An exposed phenylalanine, on a loop beside a run of strands, marked the site where a nanobody was modelled against the protein component of ribonuclease P from Bacteroidales. Everything described here, structures and outcomes alike, was computed, and none of it was tested at the bench.

Target: MENDMNIFADRNTFRKAEHLCLKRDLDTLFAEGKSFVCFPFRITYRFCERDGAPAKIVVIAQKKRFKRAYQRVELRRLMRESYRVNKHPLVSELINKNVGMHIAFVYVDQKIEPYAFFDKKMKLAITKLNAIVAEK

Starting nanobody: QVQLQESGGGLVQAGGSLRLSCAASGSVDNIFLMGWYRQAPGKQRELVAHSSDLGDTNYADSVKGRFTISRDNAKNTVYLQMNSLKPEDTAVYYCNAGKWLYGPDYDPYWGQGTQVTVSS

Folding the sequences together gives this model.
């Protein structure tokens, strides 16, 4: 059996267990979570007891801002990909603290930026989340 | 409903400075993000700068070091100090605000725009 570090922290994977998808969990996140802005993302997070993966995330591209489905699909792909390759310090700290985190990334820019922009900004967002976890 | 009113645009010579203001009125609770976009003729609207209600700032690379965004939360007003202006800064500047709703939802609001023209 692979350990948590091999499964969640040491790989550039994004497994189903890392998806925040239950309605109750989403409702709780937005009702009780704390937020900050790391443009182009508004990030809402809360700590929780671990239930499988250390971090569970959702990425959101609003239909009222991006009317065409292909735009929302592309935005979600860019957010997931940039998270997948940059998540490791956050996931490692959560494992070390033995705590879980639910996170939403809401895209708030008016246009779809290049991947390099997503990568740069996601790295900054993860650094801030990691600092929040370190101070827990 | 949030109404945004820009002011401070105008004509300036290259190397000069302008200060834009944008005041929000109406239902101004939960405005988490205020900032500026610009659009030059024939070009797509682009981000210039944003400021969050907690003081986080973000700038486009093309203006970093020359433009400074600031925010007065008590007056629901955002300012853009534009220094070392170049002809390529010529555009209509639009104030933008994001008002938090419930869940992942927010409403964006836009001003009508203010013209900035930088002559060479």
């Amino acid at each position: 059996m692979e350990n948590d570090m091999n499964i969640f922290a040491d790989r550039n994977t994004f497994r189903k267990a890392e998806h925040l998808c239950l309605k109750r969990d989403l409702d709780t996140l937005f009702a009780e979570g704390k937020s900050f802005v790391c443009f182009p993302f508004r990030i809402t997070y809360r700590f929780c007891e671990r239930d499988g993966a250390p971090a569970k995330i959702v990425v959101i591209a609003q239909k009222k801002r991006f009317k065409r489905a292909y735009q929302r699909v592309e935005l979600r792909r860019l957010m997931r990909e940039s998270y997948r390759v940059n998540k490791h310090p956050l996931v490692s700290e959560l494992i070390n603290k033995n705590v879980g985190m639910h996170i939403a990334f809401v895209y708030v820019d008016q246009k779809i930026e290049p991947y390099a922009f997503f990568d740069k900004k996601m790295k900054l967002a993860i650094t801030k989340l990691n600092a929040i976890v370190a101070e827990k | 409903q949030v109404q945004l009113q820009e002011s401070g645009g105008g004509l300036v010579q290259a190397g000069g400075s302008l200060r834009l203001s944008c005041a929000a009125s109406g239902s101004v609770d939960n405005i988490f993000l205020m900032g500026w976009y610009r659009q030059a003729p024939g070009k797509q609207r682009e981000l210039v700068a944003h400021s969050s209600d907690l003081g986080d700032t973000n700038y486009a690379d093309s203006v970093k070091g020359r433009f400074t965004i600031s925010r007065d939360n008590a007056k629901n007003t955002v300012y853009l100090q534009m220094n070392s202006l170049k002809p390529e800064d010529t555009a209509v500047y639009y104030c933008n605000a994001g008002k938090w709703l419930y869940g992942p939802d927010y409403d964006p609001y836009w001003g009508q725009g203010t013209q900035v023209t930088v002559s060479s």

Residues are numbered sequentially along each chain, without an antibody scheme. That phenylalanine, the target's Phe39, met the binder's framework and CDR2, while CDR3 reached the target's Phe30, Ile60, Gln62, Lys64 and Arg65. Each variant was compared with the parent sequence, the best design up to that point.

Mutating the binder's aspartate 105 to asparagine was predicted to be very harmful. Asp105, in CDR3, had hydrogen-bonded to the target's Gln62, and the variant could not be placed with confidence. Asparagine can also form hydrogen bonds, so the lost negative charge may have mattered near this basic loop.

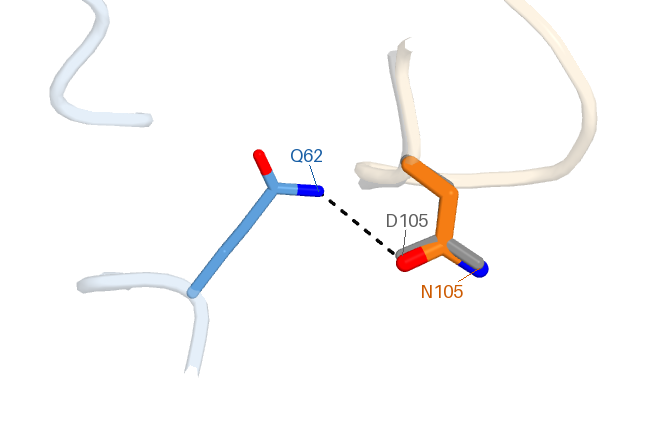
Aspartate 105 to asparagine beside the target's Gln62, with the old side chain gray, the new one orange and target residues blue. Each close-up shows one of several predicted models, with close polar atoms joined by dashes; a bond that most other predictions lack is treated as absent in the text.

For proline 104 to leucine, the predicted effect was strongly negative. This CDR3 proline had rested against the target's Phe30 and Ile60, its backbone bonding to Gln62. Leucine gave no reliable pose despite being hydrophobic, perhaps because the loop needed proline's compact, rigid ring.

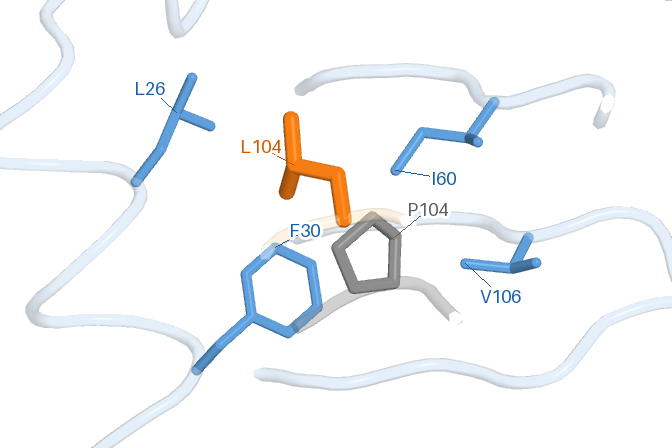
Proline 104 to leucine among the target's Leu26, Phe30, Ile60 and Val106.

Changing aspartate 107 to glutamine made a far poorer predicted binder. Asp107 in CDR3 had formed a salt bridge with the target's Lys64, which a neutral amide cannot do. That loss may explain why the modelled complex became uncertain.

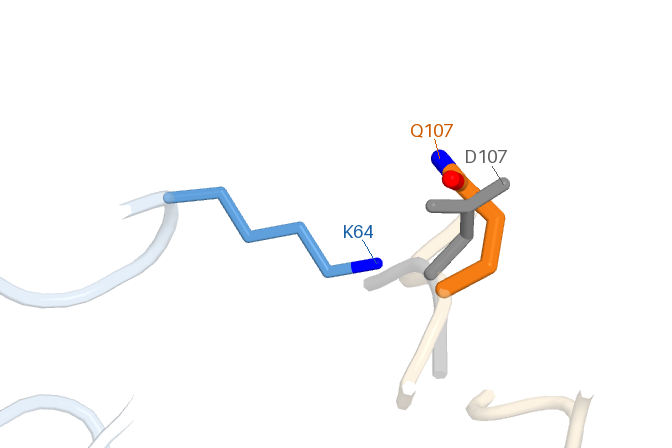
Aspartate 107 to glutamine near the target's Lys64.

With aspartate 56 changed to leucine, the nanobody was predicted to bind much more weakly. The CDR2 aspartate had paired with the target's Lys128, and no convincing pose remained without it. Leucine probably suited this charged neighbourhood badly.

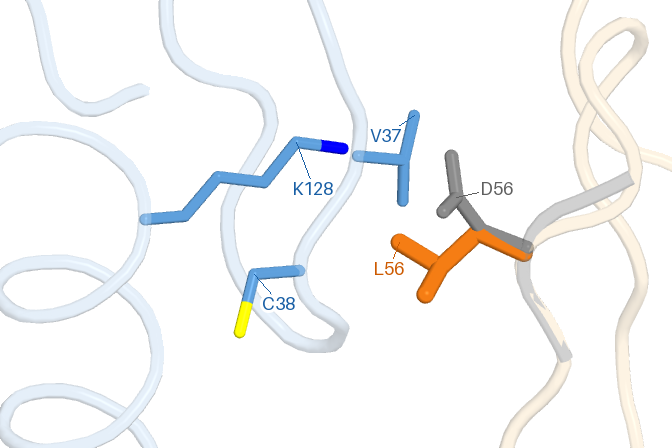
Aspartate 56 to leucine, overlaid on the parent's pose, with the target's Val37, Cys38 and Lys128.

Three CDR3 mutations came together: tyrosine 102 to arginine, tyrosine 106 to phenylalanine and proline 108 to aspartate. The combination was predicted to be helpful and became the parent sequence. Tyr102 had only grazed the target's Asp27 and Ala31, and Arg102 found no lasting partner. The binder's Phe106 gave up tyrosine's hydrogen bond to the target's Arg65 but kept its packing and its backbone bond to Lys64. It also gained contact with the target's Val106 and a backbone bond to Gln62, while the binder's Pro104 lost its own.

Where Pro108 had only brushed the target's Arg65, Asp108 formed a salt bridge with it and a hydrogen bond to Gln110. Both fuller packing and charge pairing were plausible contributors, and no single mutation could be credited.

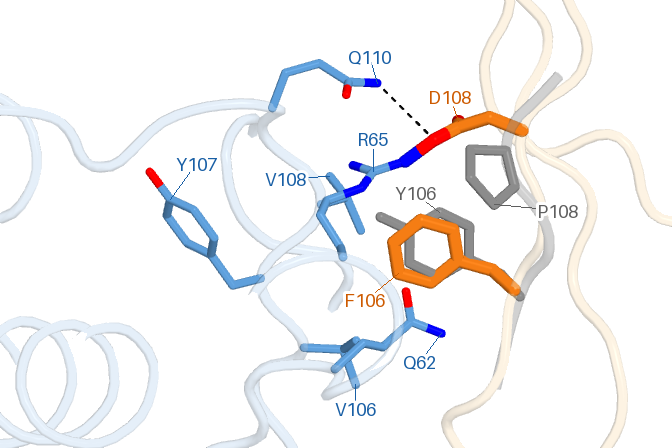
Tyrosine 106 to phenylalanine and proline 108 to aspartate, with the target's Gln62, Arg65, Val106, Val108 and Gln110.

Asparagine 58 to histidine gave a better predicted binder and was carried forward. In CDR2, Asn58 had lain against the target's Phe39 and hydrogen-bonded to Lys121. Histidine dropped that bond but touched both Phe39 and the helix residue Phe117, suggesting that a ring suited this aromatic patch.

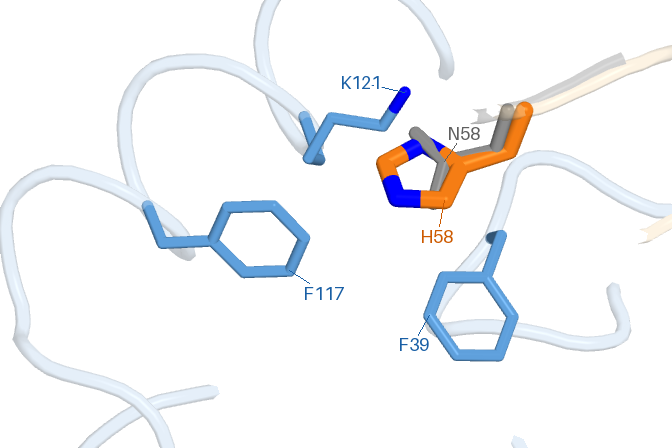
Asparagine 58 to histidine beside the target's Phe39, Phe117 and Lys121.

The predicted effect of serine 52 to glutamate was negative. Like the CDR2 serine, glutamate lay against the target's Val37, and it added a hydrogen bond to the backbone of Phe39. The binder's Leu33 gained contact with Phe39 and Gly103 a backbone bond to Arg42, but Phe32 lost its packing on Arg42. The longer side chain may have shifted the interface at a cost the new contacts did not repay.

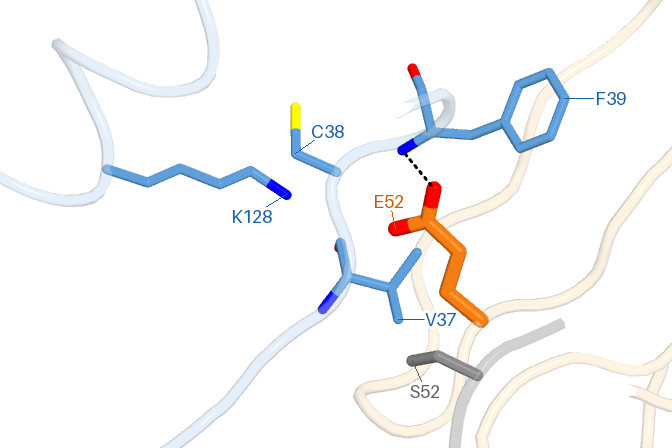
Serine 52 to glutamate with the target's Val37, Cys38, Phe39 and Lys128.

Aspartate 56 to phenylalanine was predicted to be severely harmful, and left the binding pose unresolved. In this parent, Asp56 lay against the target's Val37 without the earlier salt bridge. That bridge alone therefore could not explain the position's sensitivity; both leucine and phenylalanine may have been too bulky or nonpolar.

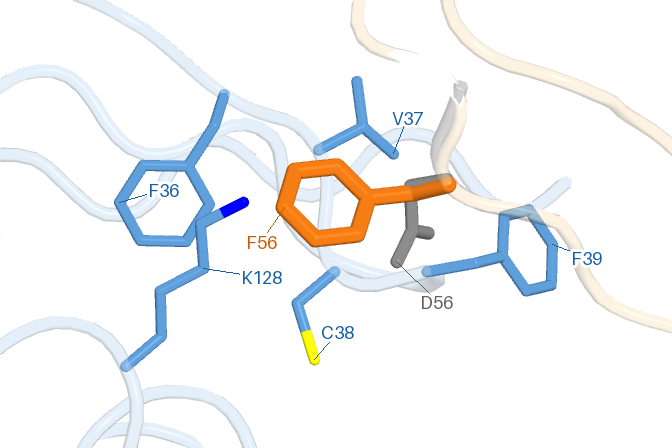
Aspartate 56 to phenylalanine, superimposed on the parent's pose, with the target's Phe36, Val37, Phe39 and Lys128.

A variant combining leucine 54 to phenylalanine, aspartate 56 to leucine and phenylalanine 106 to tyrosine was predicted to bind far more weakly. In CDR2, Leu54 had touched the target's Phe36 and Asp56 its Val37, while Phe106 had anchored CDR3 around Gln62 and Arg65. No dependable pose emerged. Leu56 was the likeliest cause, having been damaging alone, but the other two mutations were not isolated.

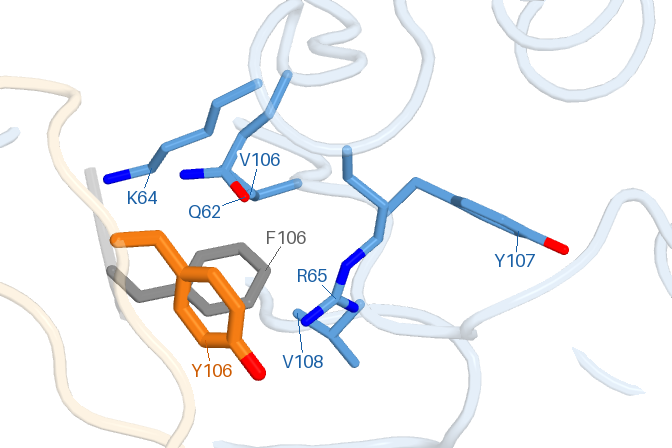
Phenylalanine 106 to tyrosine, laid onto the parent's pose, with the target's Gln62, Lys64, Arg65, Val106 and Val108.

Glycine 98 to leucine had a positive predicted effect, and the variant became the parent sequence. This CDR3 glycine had made no consistent contact, and leucine only skimmed the target's Arg65 and Val108. Such light contact hardly explained the gain, though leucine may have filled a gap or steadied the loop.

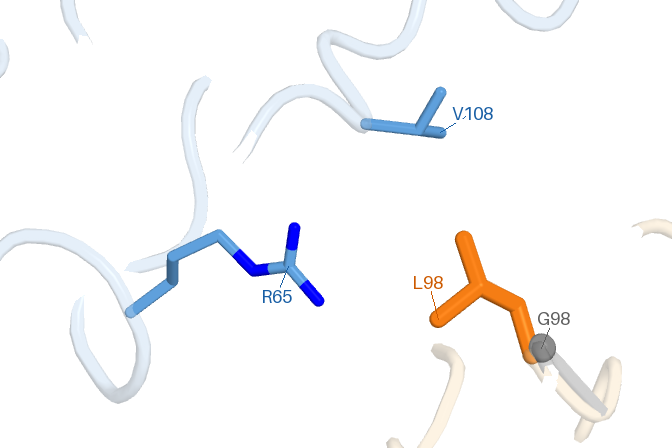
Glycine 98 to leucine near the target's Arg65 and Val108.

Phenylalanine 32 to tyrosine produced a poorer predicted binder. The CDR1 ring had packed against the target's Val37, Arg42 and Val108, and tyrosine kept only the first two. In CDR3, Pro104 and Asp105 regained hydrogen bonds to the target's Gln62, while Phe106 lost its bond to Gln62 and Asp108 its bond to Gln110. The added hydroxyl seemed to displace the ring and disturb the neighbouring loop.

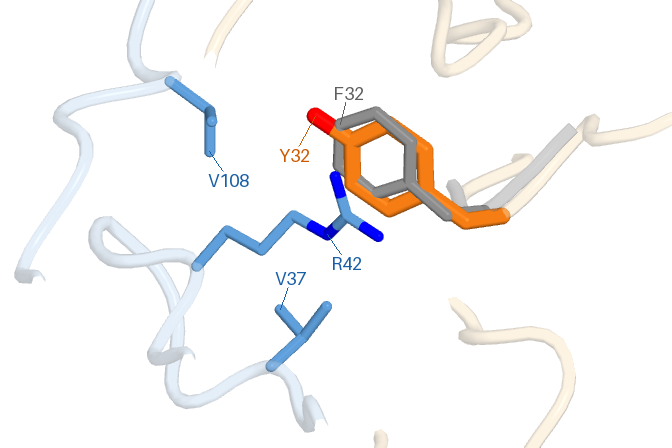
Phenylalanine 32 to tyrosine with the target's Val37, Arg42 and Val108.

Together, leucine 98 to serine, glycine 103 to aspartate and phenylalanine 106 to valine were predicted to be very harmful. Of these CDR3 residues, Leu98 had lightly touched the target's Arg65 and Val108, Gly103 had grazed Phe30, and Phe106 had packed extensively. The variant had no trustworthy pose. Removing the ring, shrinking the leucine or putting a charge beside Phe30 could each have contributed.

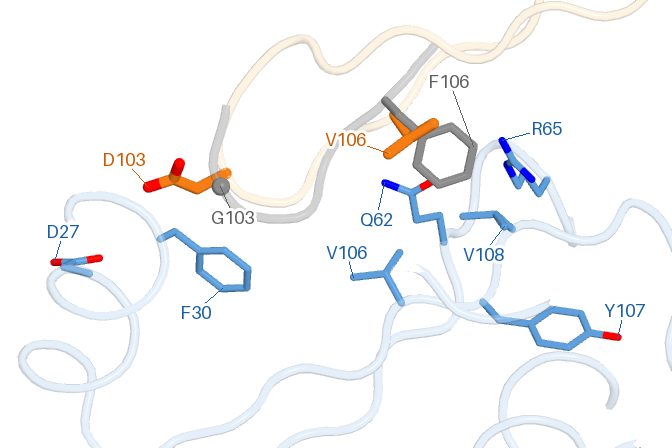
Phenylalanine 106 to valine and glycine 103 to aspartate, with the target's Asp27, Phe30, Gln62, Arg65 and Val108.

Serine 52 to isoleucine was predicted to weaken binding. Isoleucine still met the target's Val37, and the binder's Trp100 gained contact with the target's Val106, but Leu54 came away from Phe36. As with glutamate, a larger side chain here apparently cost packing elsewhere.

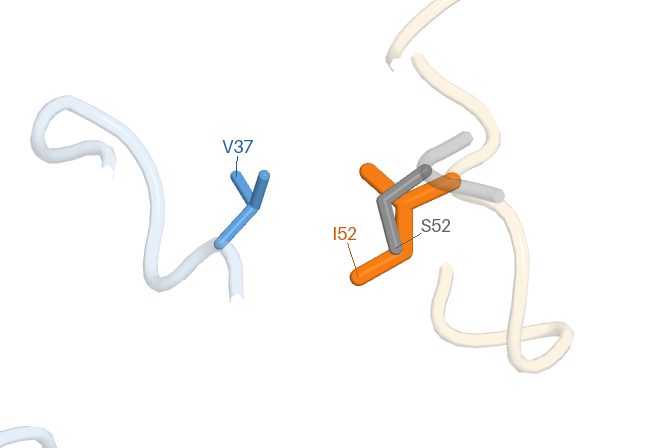
Serine 52 to isoleucine beside the target's Val37.

Aspartate 108 to serine was predicted to be harmless but no improvement, so the parent kept aspartate. Serine only brushed the target's Arg65 and Gln110, giving up the salt bridge and the hydrogen bond. Those bonds seemed to add little, perhaps because water competed for them.

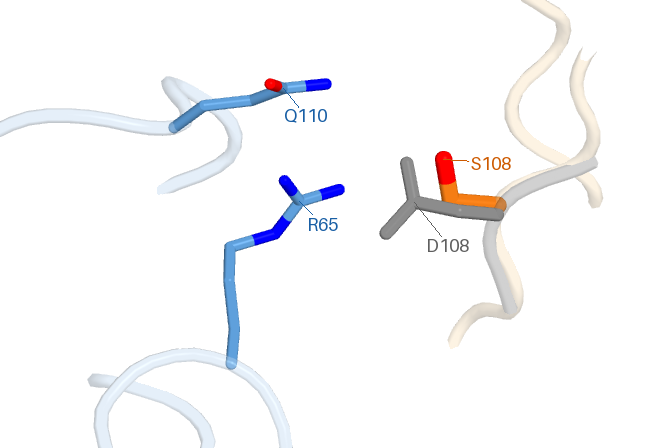
Aspartate 108 to serine with the target's Arg65 and Gln110.

With serine 52 to valine, leucine 54 to asparagine and histidine 58 to asparagine, all in CDR2, the predicted effect was negative. Val52 stayed against the target's Val37, but Asn54 lost Phe36 and only grazed Val37. Asn58 left Phe117 and scarcely reached Phe39, which the framework's Leu47 also lost. Reduced aromatic packing fitted the earlier results, although the mutations could not be separated.

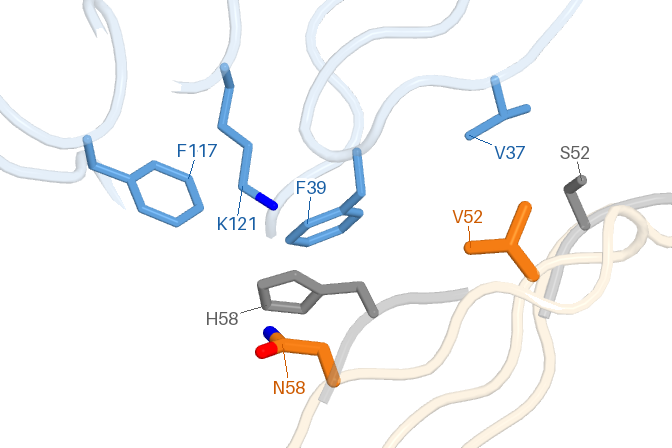
Histidine 58 to asparagine and serine 52 to valine, with the target's Val37, Phe39, Phe117 and Lys121.

The best design carried asparagine 58 to histidine, glycine 98 to leucine, tyrosine 102 to arginine, tyrosine 106 to phenylalanine and proline 108 to aspartate. It was a far better predicted binder than the start, with a confidently modelled interface.

Final nanobody: QVQLQESGGGLVQAGGSLRLSCAASGSVDNIFLMGWYRQAPGKQRELVAHSSDLGDTHYADSVKGRFTISRDNAKNTVYLQMNSLKPEDTAVYYCNALKWLRGPDFDDYWGQGTQVTVSS

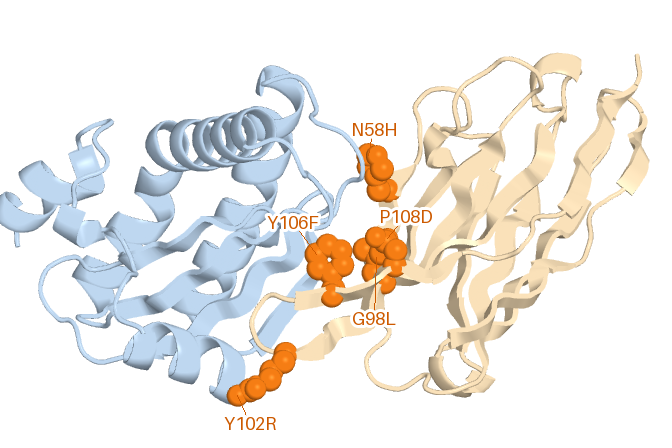
The whole final complex, with the target pale blue, the binder pale orange and side chains that differ from the start as orange spheres.

The predictions favored a binder that covered the target's hydrophobic patches with well-fitted rings: Phe32 against Val37, Arg42 and Val108; His58 against Phe39 and Phe117; Pro104 against Phe30 and Ile60; and an aromatic residue at 106, here phenylalanine, beside Gln62 and Arg65. Leucine was preferred to glycine at binder position 98. The binder's Leu47, His50, Leu54 and Trp100 supplied further packing, although none was varied alone.

The predictions also favored a small serine at binder position 52 and aspartates at 56, 105 and 107, the last paired with the target's Lys64, whereas 108 accepted serine as readily as aspartate. The changes to avoid were larger side chains at 52, hydrophobic ones at 56, a hydroxyl on the ring at 32, leucine at 104, and neutral amides at 105 or 107.